Student: The target is a putative transposase helix-turn-helix domain protein from an unclassified Okeania, and the design is a 74-residue minibinder.

Target: MKARFKYRIYPTPGQKYRLAKLFGCVRVVWNDSLACCQEKYSSGEKKPTNSQLQKQFITQSKKTEDREWLSEVSAIPLQQSLNDLNRRGKRPFAPTNFFKSTKGQRKGRPIKPPKFKSRKSKQTARFTKGGFKVGQHKIYLAKIGKLKIVWPVRITYCSIISNSNQRL

Starting binder: GEDLYDIVKKYSSKNYVYYLEMAAIRKGGGLYIMFVFSALPKPKNKKELEEMEEEVEEEFEEEFEEFEEEIEEE

In silico complex, binder last:
């Protein structure tokens, strides 16, 4: 059983600035790691593990002059960005999810090679445990602050829970 | 109706993992931000975790397309 909830929020000007930094950091970590993976592939070297990429492009990059600004944002969405990269780059020659679904395995979209992201790409970030807290009328995000939830709110449940809308 | 706090409280005792996904659109000098909060049963192993996160990402892409349409229509 799962539950999903969609919200629209209106950050303060300071929060907008910190969110823009976050989205940029997520993109940079993705691109730096992807470049490393592509370079090793083209030179015939072994693909780095997700753990190695996170150590190099998050933990160690924060200690360099060129990337110290990564410390200004939560590490959690940076780690999630590389978890996503690892899933997409894990099977460059494996059958697509389409072939798996036709054999009675998991349904899903075909897995495509990862691509570099630009500023014009969709700006996304994902937080997990430790990166946020949910309060009565607000969501706290690490290094961003308390975000006010403003209606309308749209609530989506999984297949065994009816959709509901808390306000029109 | 239930608010997000009540729902998180309801599911917190069932060994759920939570994802908070964000996306932003810039239009007319404004910044429009969508959240999708997900509460899912803890995966039993790494394979289940990867499948769950792929599904979460796919569902988030669908929610984002809908959000883009809403912002364009205002």
């Amino acid at each position: 059983m799962k539950a999903r909830f969609k919200y629209r929020i209106y950050p303060t000007p300071g929060q907008k600035y910190r969110l823009a930094k976050l989205f940029g950091c997520v993109r940079v970590v993705w691109n730096d790691s992807l470049a490393c993976c592509q370079e090793k592939y083209s030179s015939g070297e072994k693909k780095p593990t997700n753990s190695q990429l996170q150590k190099q492009f998050i933990t160690q990059s924060k200690k360099t002059e060129d990337r110290e600004w990564l410390s200004e944002v939560s590490a959690i969405p940076l780690q999630q960005s590389l978890n996503d990269l690892n899933r997409r780059g894990k099977r460059p020659f494996a059958p697509t999810n389409f072939f798996k679904s036709t054999k009675g395995q998991r349904k899903g979209r075909p897995i495509k090679p990862p691509k570099f992201k630009s500023r014009k790409s969709k700006q996304t970030a994902r937080f997990t445990k430790g990166g946020f807290k949910v309060g009565q009328h607000k969501i706290y995000l690490a290094k961003i602050g308390k975000l006010k939830i403003v209606w309308p709110v749209r609530i989506t449940y999984c297949s065994i829970i009816s959709n509901s809308n808390q306000r029109l | 109706g239930e608010d997000l706090y009540d729902i998180v409280k309801k599911y917190s005792s069932k060994n759920y993992v939570y994802y908070l996904e964000m996306a932003a659109i810039r239009k007319g000098g404004g910044l429009y931000i969508m959240f999708v909060f997900s509460a899912l049963p803890k995966p039993k192993n790494k394979k289940e975790l990867e499948e769950m996160e792929e599904e979460v990402e796919e569902e988030f892409e669908e929610e984002f397309e809908e959000f883009e349409e809403e912002i364009e229509e205002e």

Where do they meet?

Tutor: The binder's two strands pair with target strands A3 to I9 and Q123 to F127. Its first helix covers a hydrophobic patch, and its acidic second helix faces lysines and arginines. All structures and outcomes here are model predictions, not experimental results.

Student: Is the binder swap A24->G a gain or a loss?

Tutor: A predicted gain, so it becomes the baseline. Glycine gives up alanine's contact with target F23 but keeps the backbone hydrogen bond to Q123. Elsewhere, binder E21 gains a salt bridge to target R4. Removing the methyl may let the strand settle better.

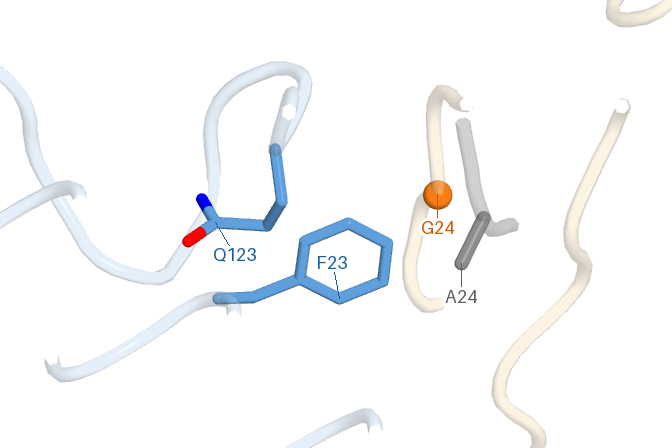
A24->G near target F23 and Q123, with the old side chain gray, the new orange and target residues blue. Here and below, any dashes link polar atoms that lie close in one sampled model; the text goes by what most predictions agree on, which may be fewer bonds.

Student: Imagine a variant differing from that baseline only by E21->Y. How does it compare?

Tutor: Its predicted affinity is lower. Tyrosine still touches target R126 but loses the salt bridge to R4, and the ring may be too bulky here.

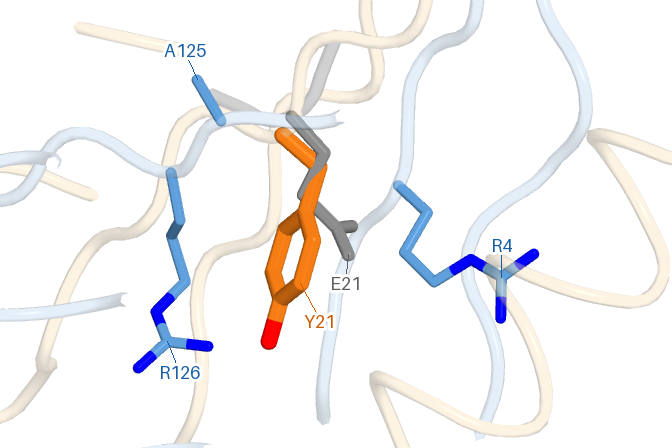
E21->Y with target R4, A125 and R126.

Student: Would D3->L make the complex more or less stable?

Tutor: Less stable, as modelled. Both side chains touch target W151, but the binder repositions and its F37 loses target F5. The local contacts don't explain why.

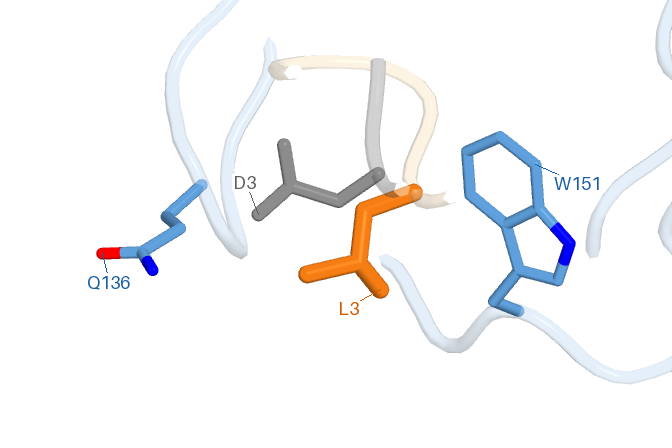
D3->L with target Q136 and W151.

Student: True or false: K46->N boosts affinity.

Tutor: False; predicted affinity stays level. Lysine sits near the like charge of target K90, while asparagine has no lasting partner. Any relief of repulsion seems too small to matter.

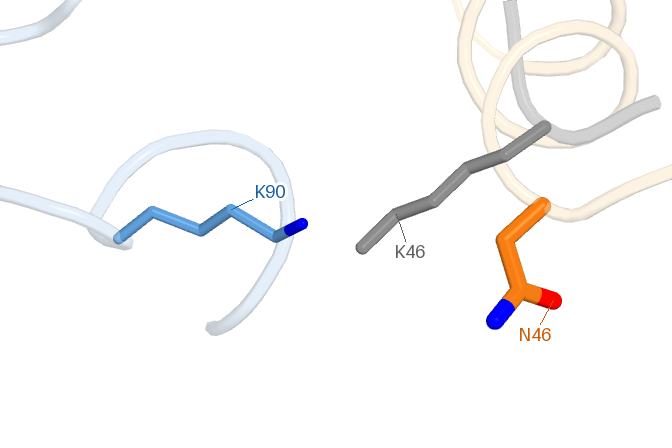
K46->N with target K90.

Student: Is E66->R a gain or a loss?

Tutor: A wash in the prediction. Glutamate only grazes target K6, and arginine makes no consistent contact, so there is probably little to lose.

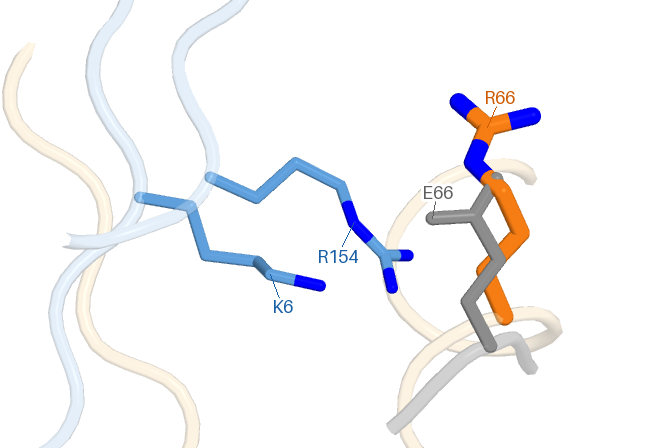
E66->R with target K6 and R154.

Student: How does a variant with E53->R compare?

Tutor: Expected affinity is comparable. Glutamate brushes target R87; arginine lies against it but also nears the positive R126. Added contact and repulsion may cancel.

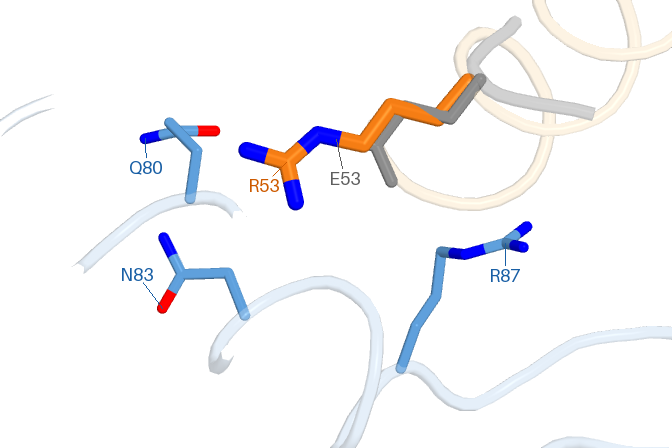
E53->R with target Q80, N83 and R87.

Student: What does E55->D do to the complex's stability?

Tutor: It is computed to be about equally stable. The shorter acid loses a salt bridge to target K107, which suggests that pair contributes little.

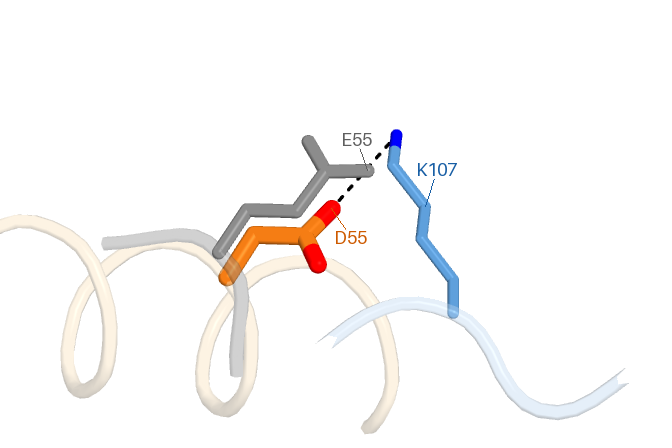
E55->D with target K107.

Student: True or false: E21->R raises affinity.

Tutor: False; predicted affinity falls. The salt bridge to target R4 goes, and a positive charge now rests against R126. Repulsion may contribute, though arginine also shares tyrosine's bulk.

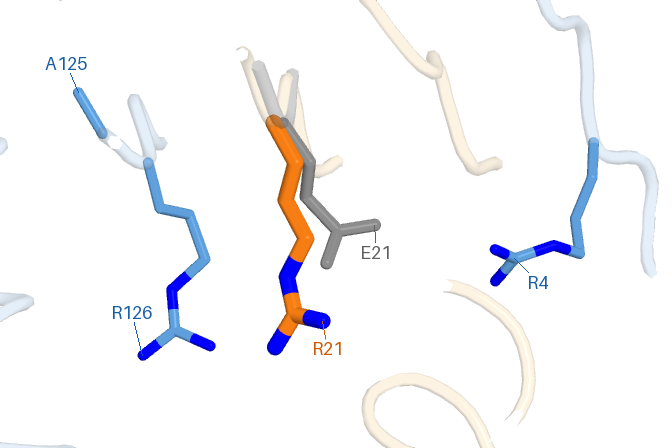
E21->R with target R4, A125 and R126.

Student: Does E54->Q bring a gain or a loss?

Tutor: Neither, by prediction. A salt bridge to target R91 gives way to a hydrogen bond with R87, apparently an even trade.

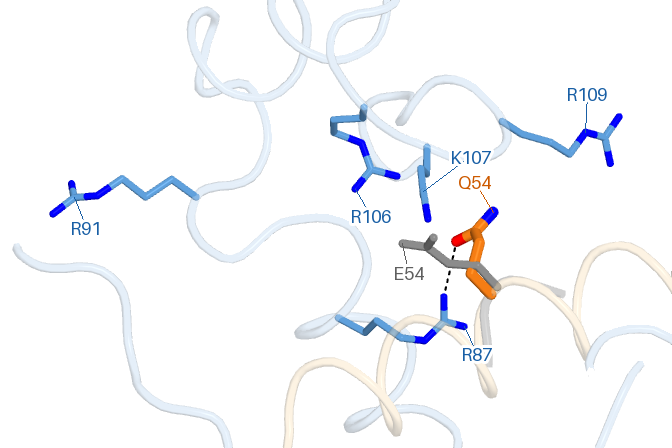
E54->Q with target R87, R91, R106, K107 and R109.

Student: Suppose the only difference is I7->V.

Tutor: Modelled affinity is roughly unchanged. Valine is one carbon smaller but still reaches target F5, which seems to be enough.

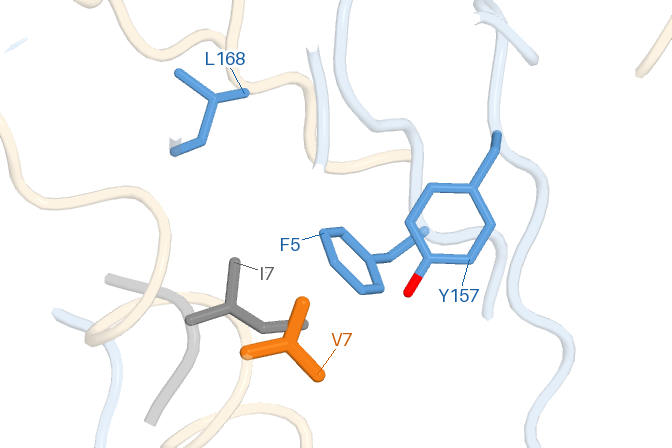
I7->V with target F5, Y157 and L168.

Student: Is the complex more or less stable with S38->E?

Tutor: Less stable, the model predicts. Serine hydrogen-bonds to target R4, whereas glutamate leans on K2. The binder shifts, and its F35 loses a backbone hydrogen bond to target Y7. Even among basic residues, a longer acid may disturb strand pairing.

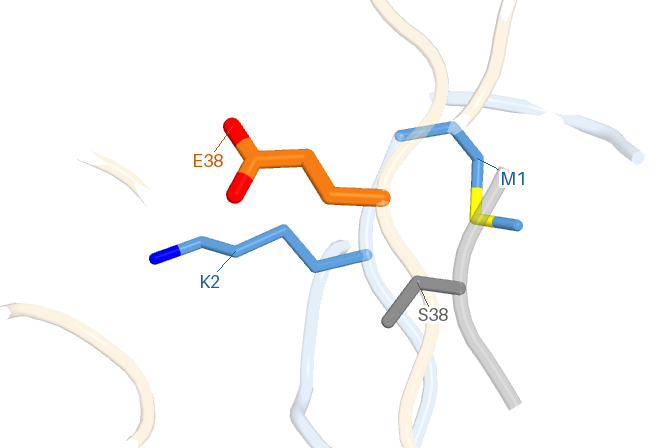
S38->E with target M1 and K2, the old binder laid onto the new pose.

Student: True or false: L4->D improves binding.

Tutor: False; predicted affinity drops sharply, and the binder can no longer be placed reliably. Leucine nestles among target F5, Y7, V134, I139 and W151. Aspartate would likely have to shed its water there and bury an unpaired charge.

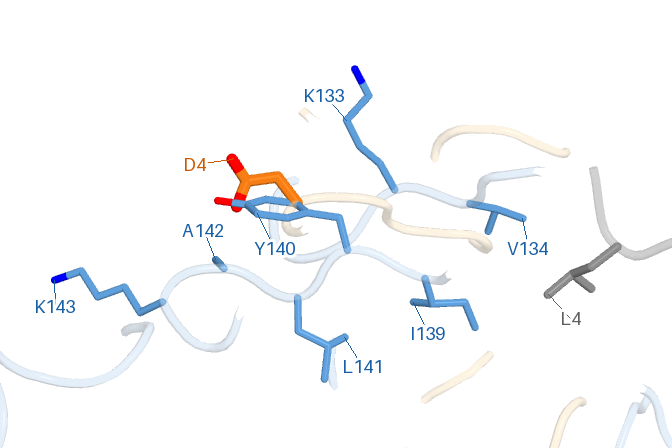
L4->D laid onto the earlier design's pose, with target K133, V134 and I139 to K143.

Student: Would you call E55->R a gain or a loss?

Tutor: A predicted wash. Like aspartate, arginine loses the salt bridge to target K107 and finds no regular partner, so charge here seems unimportant.

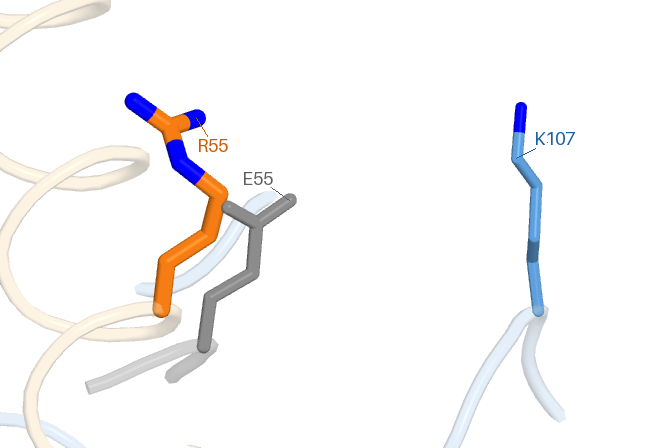
E55->R with target K107.

Student: Imagine E21->N and M22->L together. How does affinity compare?

Tutor: It is predicted to be higher, and both swaps join the baseline. Asparagine stays against target R126 without bridging to R4. Leucine keeps methionine's contacts with target L19, F23 and L141 and the backbone bond to A125, though it touches fewer residues overall.

Neither swap can take the credit alone. Leucine may suit the hydrophobic pocket, or a small neutral residue may suit position 21. Since all three replacements of E21 lose the salt bridge, that loss alone doesn't explain the differing outcomes.

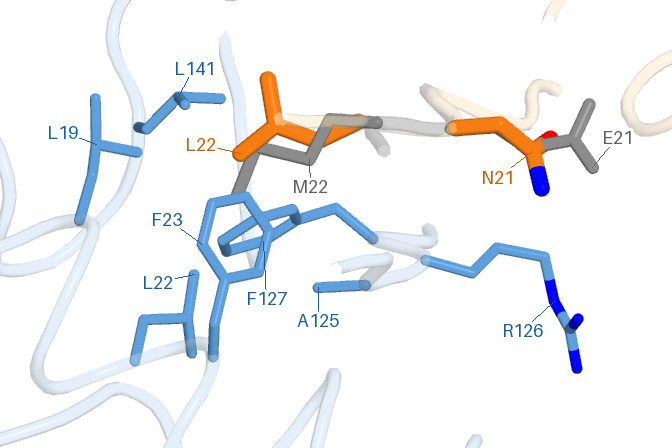
E21->N and M22->L with target L19, L22, F23, A125, R126, F127 and L141.

Student: Would E2->Y leave the complex more or less stable?

Tutor: About as stable, in the model. Glutamate skims target F5 and W151, while tyrosine rests on I155. That new contact seems peripheral.

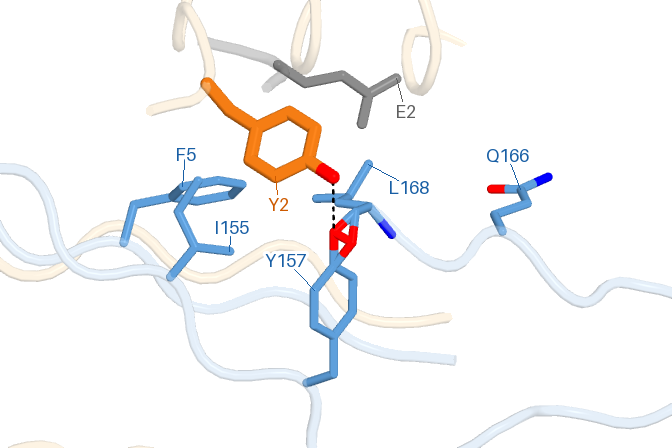
E2->Y with target F5, I155, Y157, Q166 and L168.

Student: True or false: R26->Q with E66->D boosts affinity.

Tutor: False; computed affinity holds level. Binder position 26 trades a faint contact with target A20 for one with Q123, and either acid at 66 only grazes target K6. Both positions appear marginal.

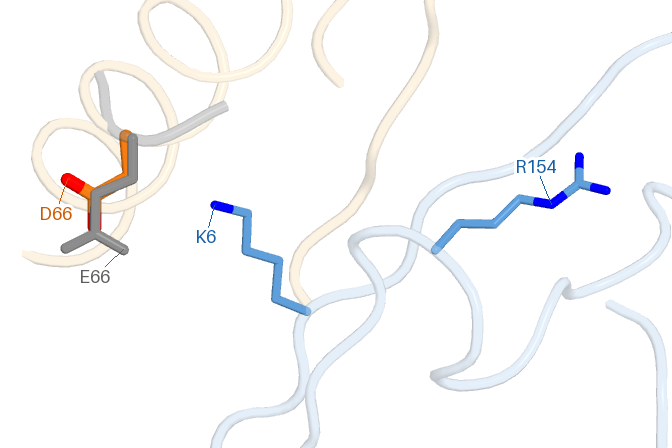
E66->D with target K6 and R154.

Student: Is A39->V a gain or a loss?

Tutor: A predicted gain, and it is carried forward. Valine keeps the backbone hydrogen bond to target A3 and adds contact with M1. Its branched side chain favors strands, which may also steady the pairing.

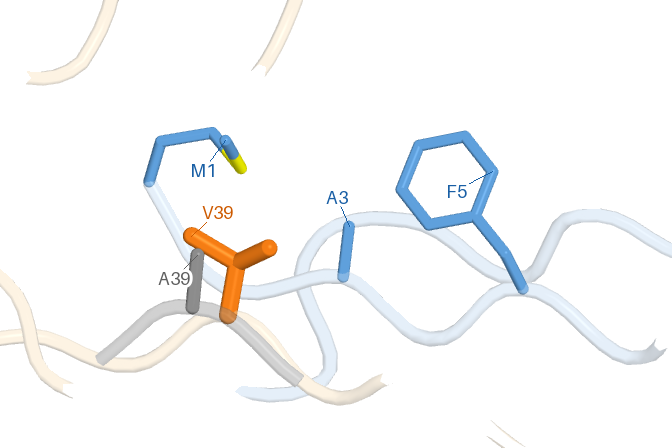
A39->V with target M1, A3 and F5.

Student: Which design is best overall?

Tutor: The one combining A24->G, E21->N, M22->L and A39->V. It is predicted to bind far better than the start, with a confidently modelled interface.

Final binder: GEDLYDIVKKYSSKNYVYYLNLAGIRKGGGLYIMFVFSVLPKPKNKKELEEMEEEVEEEFEEEFEEFEEEIEEE

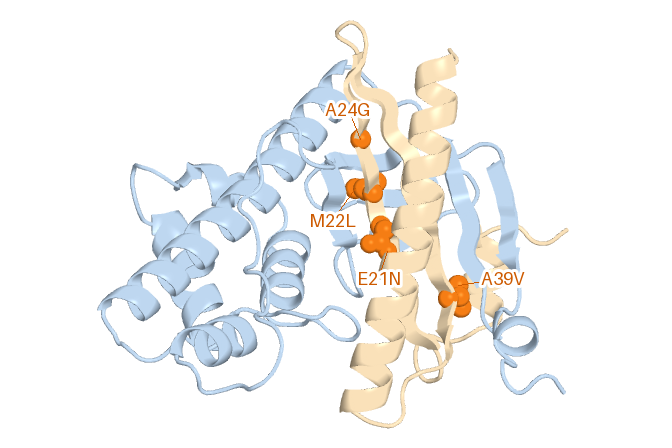
The final complex, with the target pale blue, the binder pale orange and side chains that differ from the start as orange spheres.

Student: So what does this target want from a binder?

Tutor: The predictions favor strand pairing on both sides. Binder L20, L22 and G24 bond to the backbone of target F127, A125 and Q123, while binder I33, F35, F37 and V39 pair with target I9, Y7, F5 and A3.

They also favor hydrophobic side chains around those bonds: binder L4 against target F5, Y7 and V134, binder L22 against target F23 and L141, and binder V39 against target M1. Binder position 24 does better as glycine, and 21 accepts a small neutral residue, at least alongside L22.

The acidic second helix complements target K2, R4, K6 and R87, but the charge swaps tried there matter little. The swaps to avoid, by prediction, are tyrosine or arginine at binder position 21, glutamate at 38, leucine at 3 and, above all, aspartate at 4.